A glutamate on a helix of the target, a TusA family sulfurtransferase, offers its negative charge to the antibody Fv studied here. It belongs to a site that mixes acidic and hydrophobic side chains across helices, strands and loops.

Target sequence: MSNPALSTPDAHLDLRGTPCPINFVRTKLRLEQMSQGSLLEVWLDPGEPIEQVPDSLVMEGYQLEQVEDRNGFFAILVRRPLD

Starting Fv: VH: QVQLTESGPGLVAPSQSLSITCTVSGFSLTSLSVHWVRQPPGKGLEWLVVIFWDDAKYYNSALKSRLSISKDNSKSQVFLKMNSLQTDDTAMYYCARSSIRSYWGQGTTLTVSS VL: DIELTQSPATLSVTPGDSVSLSCRASQSVNIQLHWYQQKSHESPRLLIKYASVLESGIPSRFSGSGSGTDFTLSINSVETEDFGMYFCQQGQTPPYTFGGGTKLEIK

The predicted pose of the binder on its target:
Amino acid sequence: MSNPALSTPDAHLDLRGTPCPINFVRTKLRLEQMSQGSLLEVWLDPGEPIEQVPDSLVMEGYQLEQVEDRNGFFAILVRRPLD
Amino acid sequence: QVQLTESGPGLVAPSQSLSITCTVSGFSLTSLSVHWVRQPPGKGLEWLVVIFWDDAKYYNSALKSRLSISKDNSKSQVFLKMNSLQTDDTAMYYCARSSIRSYWGQGTTLTVSS
Amino acid sequence: DIELTQSPATLSVTPGDSVSLSCRASQSVNIQLHWYQQKSHESPRLLIKYASVLESGIPSRFSGSGSGTDFTLSINSVETEDFGMYFCQQGQTPPYTFGGGTKLEIK
């Protein structure tokens, strides 16, 4: 990628209203359906979701490339790594 | 309202063990991790240990042989134990919520008398 | 363990100055870098999460930047309430180490 701030996601997953840890499980399942190297944009509520989901994904080996404050929720960009 | 409160013995003799409890409210220990951090007087912050929502645990490598952590989800309590205390374990001990440490307790002072 | 090196150790400024504090990691922490403020006799307070995201309730004069190994906390127009200690911490890989801190003091 020539500029990470301009990355276009390959898919989107809206998890607002979904509690921990179900939101993490759904994110992981979606990433496993995507090609290696794919980029997923996930929407998360403030509070518990934005505090725990990114860390759980990183501990599983996914790459957290960006977190954006979207005026009342957060968007994260998560990459499925190449094997 | 999110709150974390530490309670401990205050003063302990060298070679004894520390047991301190972090009582949390406003969130569930089944959803978020809790970290322990200490700060010796006039010095910086030292991360000690974390317990995750799924009971996974990770320790400061320099202190691993002396530390243990556990929790009781139903009582909203996290327990820290440290063995073989020495005077340089004198510090303020904090518990903090989640991997970003968004909320901190007020801390509890441990003095290890020489 | 990932070592975080903060510089400078002390930064003396006059209110109204703009400043930058550095945190350098011994290996990549991606964006899992968080900044805390600690005033005398208080618990640390989260300022910036994920390198650049301002925590709710923190004044907009604070900002963070960087990824990988080099990170910066910037304060635009320092106010008297900003004097104190600043710590970075990495959240990429346990153990979740802190930097040694930067003291921001009045000149």

All structures and all gains or losses in binding come from computation, with no experimental check. Antibody residues are marked HC (heavy chain) or LC (light chain), and unmarked residues, such as that glutamate, E51, are the target's. Numbering is sequential along each chain. Each design is compared with the parent sequence, the best one so far.

## Design 1

The changes are HC S to F at position 31, HC S to V at 98 and LC P to D at 94. HC S31 grazes C20, E48 and Q52, HC S98 hydrogen-bonds to E51, and LC P94 rests on M59.

Predicted affinity decreases sharply, and no reliable complex emerges. Valine cannot donate serine's side-chain hydrogen bond, but any of the changes could be responsible.

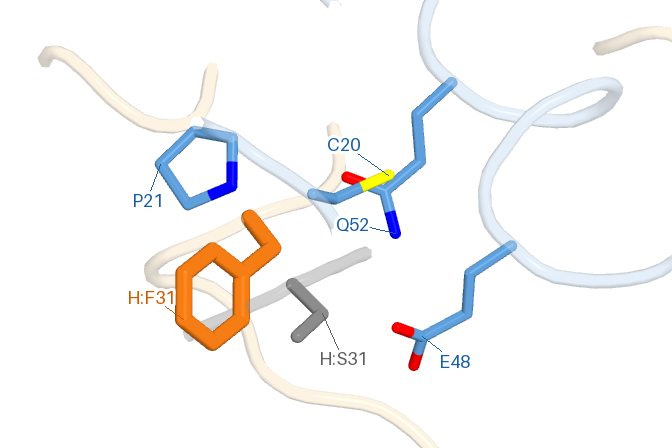
HC S to F at 31, with the old side chain gray, the new one orange and target residues C20, P21, E48 and Q52 blue. The close-ups each come from a single predicted structure, whose polar contacts are dashed; the text goes by what most predictions agree on, which may be fewer bonds.

## Design 2

HC S to Y at position 98 and HC I to V at 100 replace CDR-H3 residues that both lie against E51.

The pair is predicted to impair binding severely. HC Y98 touches E51 without the hydrogen bond, and HC V100 hardly reaches it. Tyrosine's hydroxyl probably sits too far out to substitute for serine's.

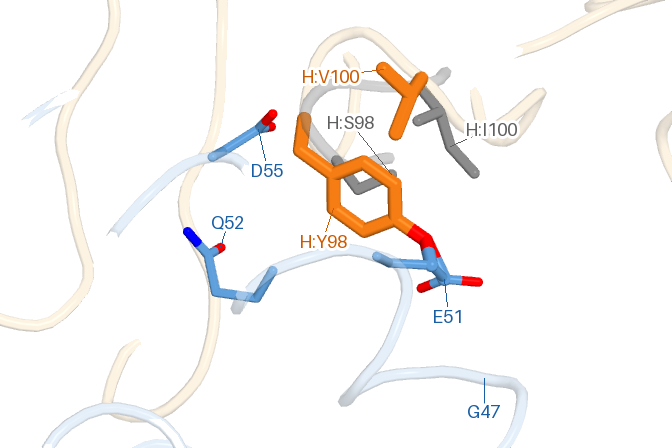
HC S to Y at 98 and I to V at 100, near E51, Q52 and D55.

## Design 3

Here HC D to F at position 54 joins LC I to V at 31. The aspartate has no stable target contact, while the isoleucine lies on L64 and Q66.

Predicted affinity increases, making this the parent sequence. LC V31 adds E65 to its contacts, and HC F54 brushes S56. Hydrogen bonds appear from HC S31 to E48 and HC W53 to S56. Removing a negative charge near an acidic surface may help, as may a closer fit on the strand.

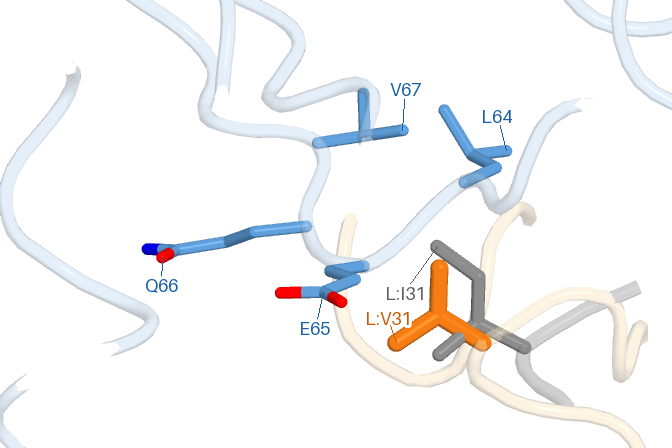
LC I to V at 31, beside L64, E65, Q66 and V67.

## Design 4

This design combines HC L to Y at position 32, HC S to G at 98 and LC Q to M at 92. HC L32 nestles against E48, E51 and Q52, HC S98 bonds to E51, and LC Q92 skims V58.

A large decrease in predicted affinity follows, with no dependable binding mode. Crowding at HC 32 and the missing serine hydroxyl are both plausible causes.

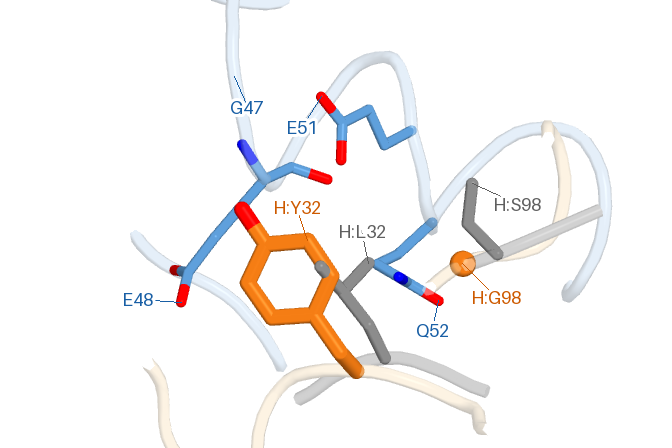
HC L to Y at 32 and S to G at 98, near E48, E51 and Q52.

## Design 5

HC S to N at position 31 comes with LC Q to L at 32. The serine hydrogen-bonds to E48, and the glutamine contacts V58 and L64.

Together they are predicted to improve binding, and both carry forward. HC N31 keeps the E48 bond and adds a backbone hydrogen bond with Q52. LC L32 meets V58 and L64 too, and its hydrocarbon side chain probably suits them better than an amide.

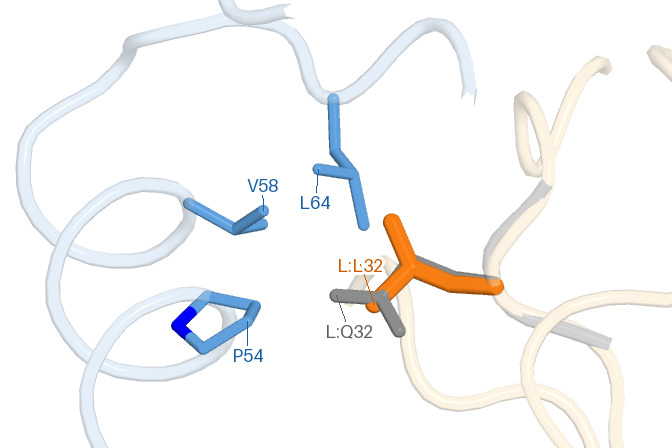
LC Q to L at 32, with P54, V58 and L64.

## Design 6

Next are HC L to F at position 32, against E48, E51 and Q52, and LC Y to V at 50. That tyrosine hydrogen-bonds to the I50 backbone and covers I50, P54, L64 and V67.

Predicted affinity decreases greatly, and the Fv cannot be placed with confidence. Valine lacks tyrosine's reach and hydroxyl, although the new HC ring may also interfere.

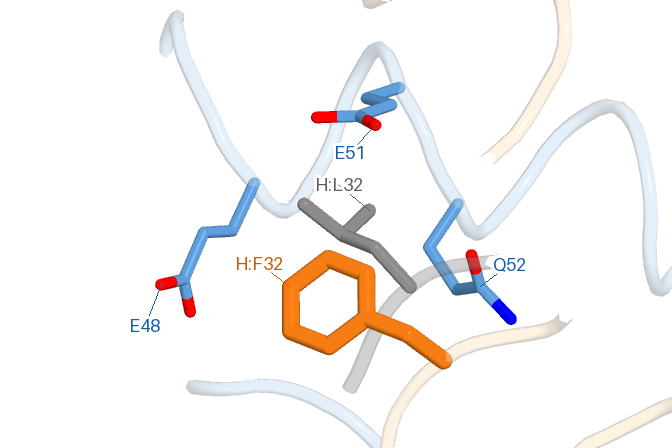
HC L to F at 32, beside E48, E51 and Q52.

## Design 7

The changes, all in HC, are L to H at position 32, Y to F at 58 and I to V at 100. The leucine contacts E48, E51 and Q52, the tyrosine M59, and the isoleucine E51.

The combination is predicted to impair binding strongly. HC F58 and HC V100 keep their partners, but HC H32 loses E51. The HC N31 bond to E48 and HC S98 bond to E51 also disappear, suggesting that the loops shift.

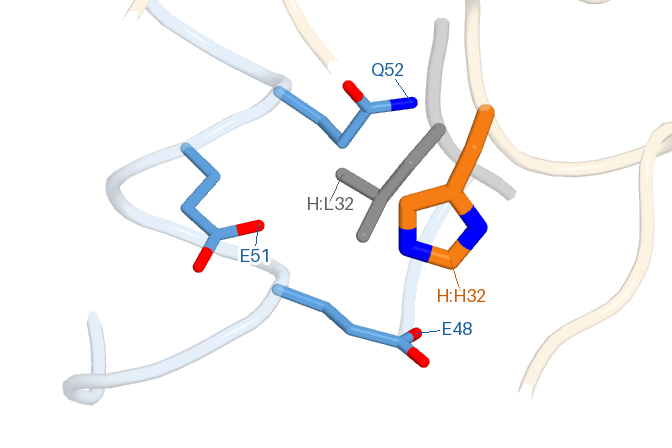
HC L to H at 32, with E48, E51 and Q52.

## Design 8

HC R to M at position 101 accompanies LC N to L at 30 and LC G to S at 91. The arginine has no lasting target contact, the asparagine grazes Q63 and L64, and the glycine just reaches D55.

Predicted affinity increases, so the parent sequence takes all three. LC L30 settles against Q63, LC S91 brushes V58, and HC F54 now lies on M59. Extra packing may explain the gain, though contacts reveal no role for HC M101.

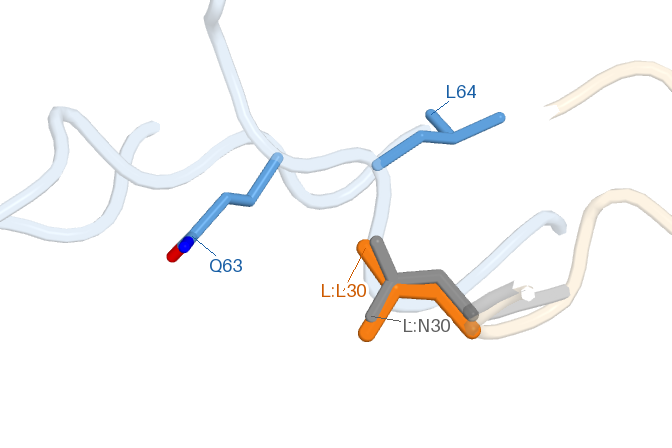
LC N to L at 30, next to Q63 and L64.

## Design 9

This one has HC N to D at position 31, LC V to F at 31 and LC Y to N at 50. HC N31 bonds to E48 and Q52, LC V31 lies along L64 to Q66, and LC Y50 bonds to the I50 backbone.

Predicted affinity decreases steeply, leaving no trustworthy complex. Aspartate may repel E48, phenylalanine may crowd the strand, and asparagine is probably too short to replace tyrosine.

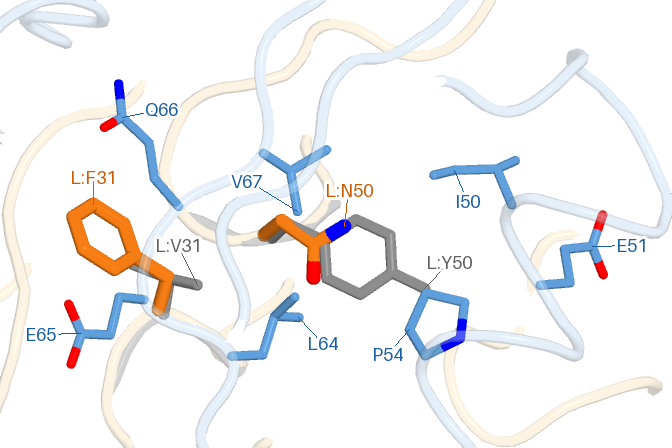
LC Y to N at 50 and V to F at 31, overlaid on the parent sequence's pose near I50, P54 and L64 to V67.

## Design 10

LC Y to S at position 50 is paired with LC L to P at 54. Besides its I50 bond, the tyrosine covers P54, L64 and V67, whereas the leucine makes no steady target contact.

These changes are predicted to impair binding. LC S50 retains only V67, and a new bond from HC S33 to D55 apparently does not compensate. Losing the ring is the likelier cause, though proline could distort CDR-L2.

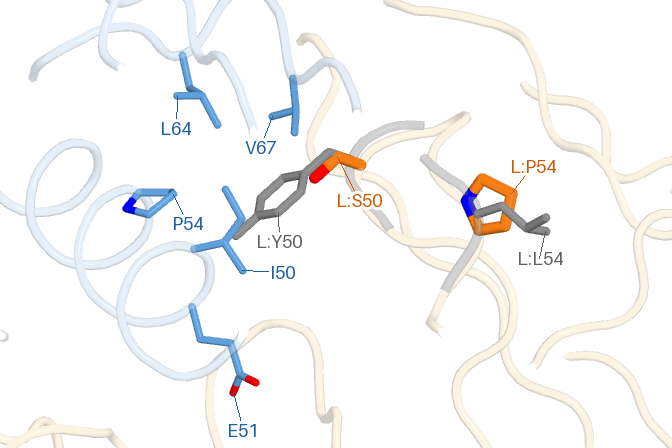
LC Y to S at 50 and L to P at 54, with target I50, P54, L64 and V67.

## Design 11

The HC changes are L to Y at position 32, R to N at 97 and S to T at 98. All the old residues meet E51: leucine by packing, arginine by a salt bridge and serine by a hydrogen bond.

Predicted affinity decreases dramatically. HC Y32 gains a bond to E51, but HC N97 loses contact, HC T98 scarcely touches it, and HC S102 stops bonding to it. The new hydroxyl seems a poor trade for that network.

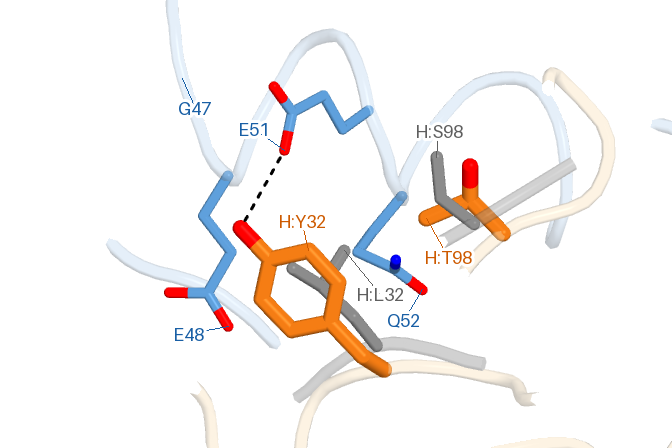
HC L to Y at 32 and S to T at 98, near E48, E51 and Q52.

## Design 12

LC L to F at position 32 alters the contact with V58 and L64, while LC Y to R at 50 replaces the ring over P54, L64 and V67.

A major loss of affinity is predicted, with no settled binding mode. Arginine's charge probably suits this hydrophobic patch poorly, and phenylalanine may overfill it.

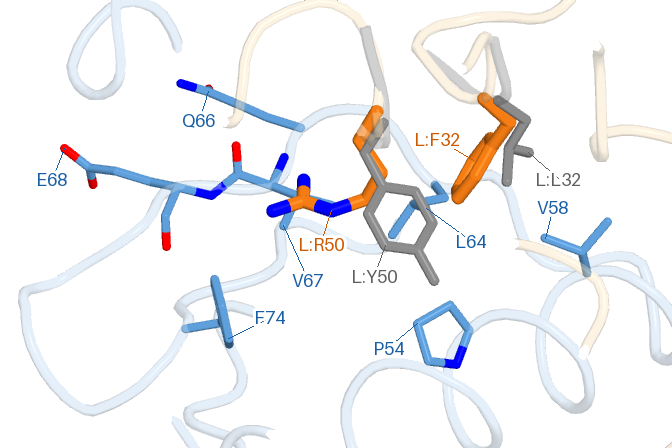
LC Y to R at 50 and L to F at 32, overlaid on the parent sequence's pose near P54, V58, L64 and V67.

## Design 13

HC S to H at position 98 replaces a hydrogen-bond donor to E51, and LC V to S at 31 replaces the residue lying on L64, E65 and Q66.

Predicted affinity decreases heavily, and the complex is poorly defined. Histidine may be too bulky beside E51, while serine offers the strand less nonpolar surface.

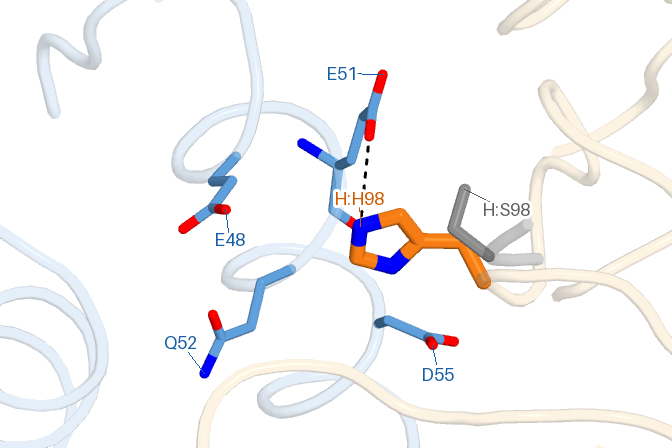
HC S to H at 98, among E48, E51, Q52 and D55.

## Design 14

This design makes HC L to W at position 32, facing E48, E51 and Q52, and LC Y to N at 96, where tyrosine lightly touches M59.

It is predicted to impair binding greatly. HC W32 keeps leucine's partners, yet HC N31 loses its E48 bond and HC W53 leaves Q52. LC N96 and HC F54 both lose M59. The large indole may displace its neighbours.

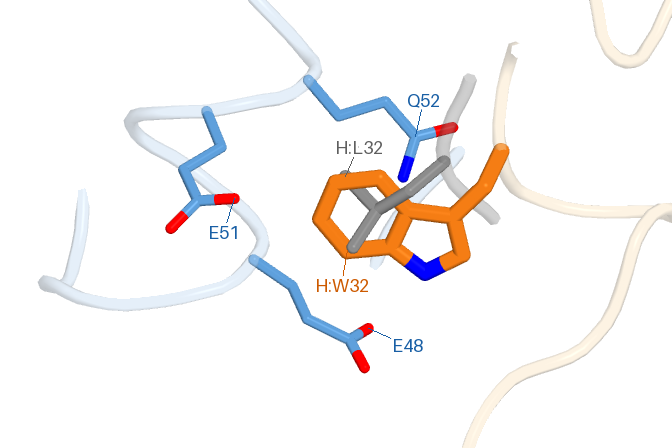
HC L to W at 32, against E48, E51 and Q52.

## Design 15

HC F to Y at position 27 and HC L to R at 32 both border E48, the phenylalanine faintly and the leucine along with E51 and Q52.

Predicted affinity decreases. HC R32 forms salt bridges with E48 and E51, but hydrogen bonds vanish from HC N31 to E48, HC W53 to S56 and HC S102 to E51. HC Y27 makes no stable contact. Arginine may be competing with the existing donors.

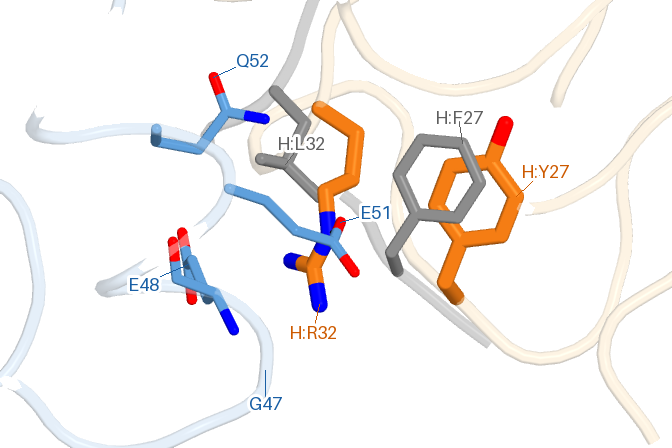
HC L to R at 32 and F to Y at 27, near G47, E48, E51 and Q52.

## What the predictions favor

Design 8, which includes the changes from designs 3 and 5, is the best overall, with a confidently modelled interface and much higher predicted affinity than the starting Fv.

Final Fv: VH: QVQLTESGPGLVAPSQSLSITCTVSGFSLTNLSVHWVRQPPGKGLEWLVVIFWFDAKYYNSALKSRLSISKDNSKSQVFLKMNSLQTDDTAMYYCARSSIMSYWGQGTTLTVSS VL: DIELTQSPATLSVTPGDSVSLSCRASQSVLVLLHWYQQKSHESPRLLIKYASVLESGIPSRFSGSGSGTDFTLSINSVETEDFGMYFCQQSQTPPYTFGGGTKLEIK

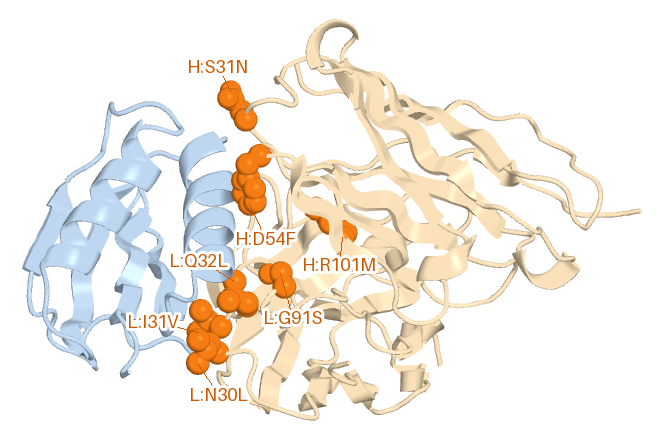
The final complex, with the target pale blue, the Fv pale orange and the changed side chains as orange spheres.

Because changes always come in groups, single-position preferences are inferences. Around E51, the predictions favor a positive charge at HC 97, small hydroxyls at HC 98 and 102, and aliphatic packing from HC L32 and HC I100. A neutral donor at HC 31 suits E48, HC S99 bonds to D55, and CDR-H2 aromatics cover P21 and M59.

On the LC side, the predictions favor tyrosine at 50, whose ring covers a hydrophobic patch while its hydroxyl can reach the I50 backbone. Modest aliphatic side chains at LC 30 to 32 fit V58 and the strand from Q63 to Q66, while LC K49 and LC V53 rest on F74.

Avoid rings or arginine at HC 32, replacing HC S98 or LC Y50, and placing negative charge beside E48. Even new salt bridges can accompany lower predicted affinity when existing hydrogen bonds are lost.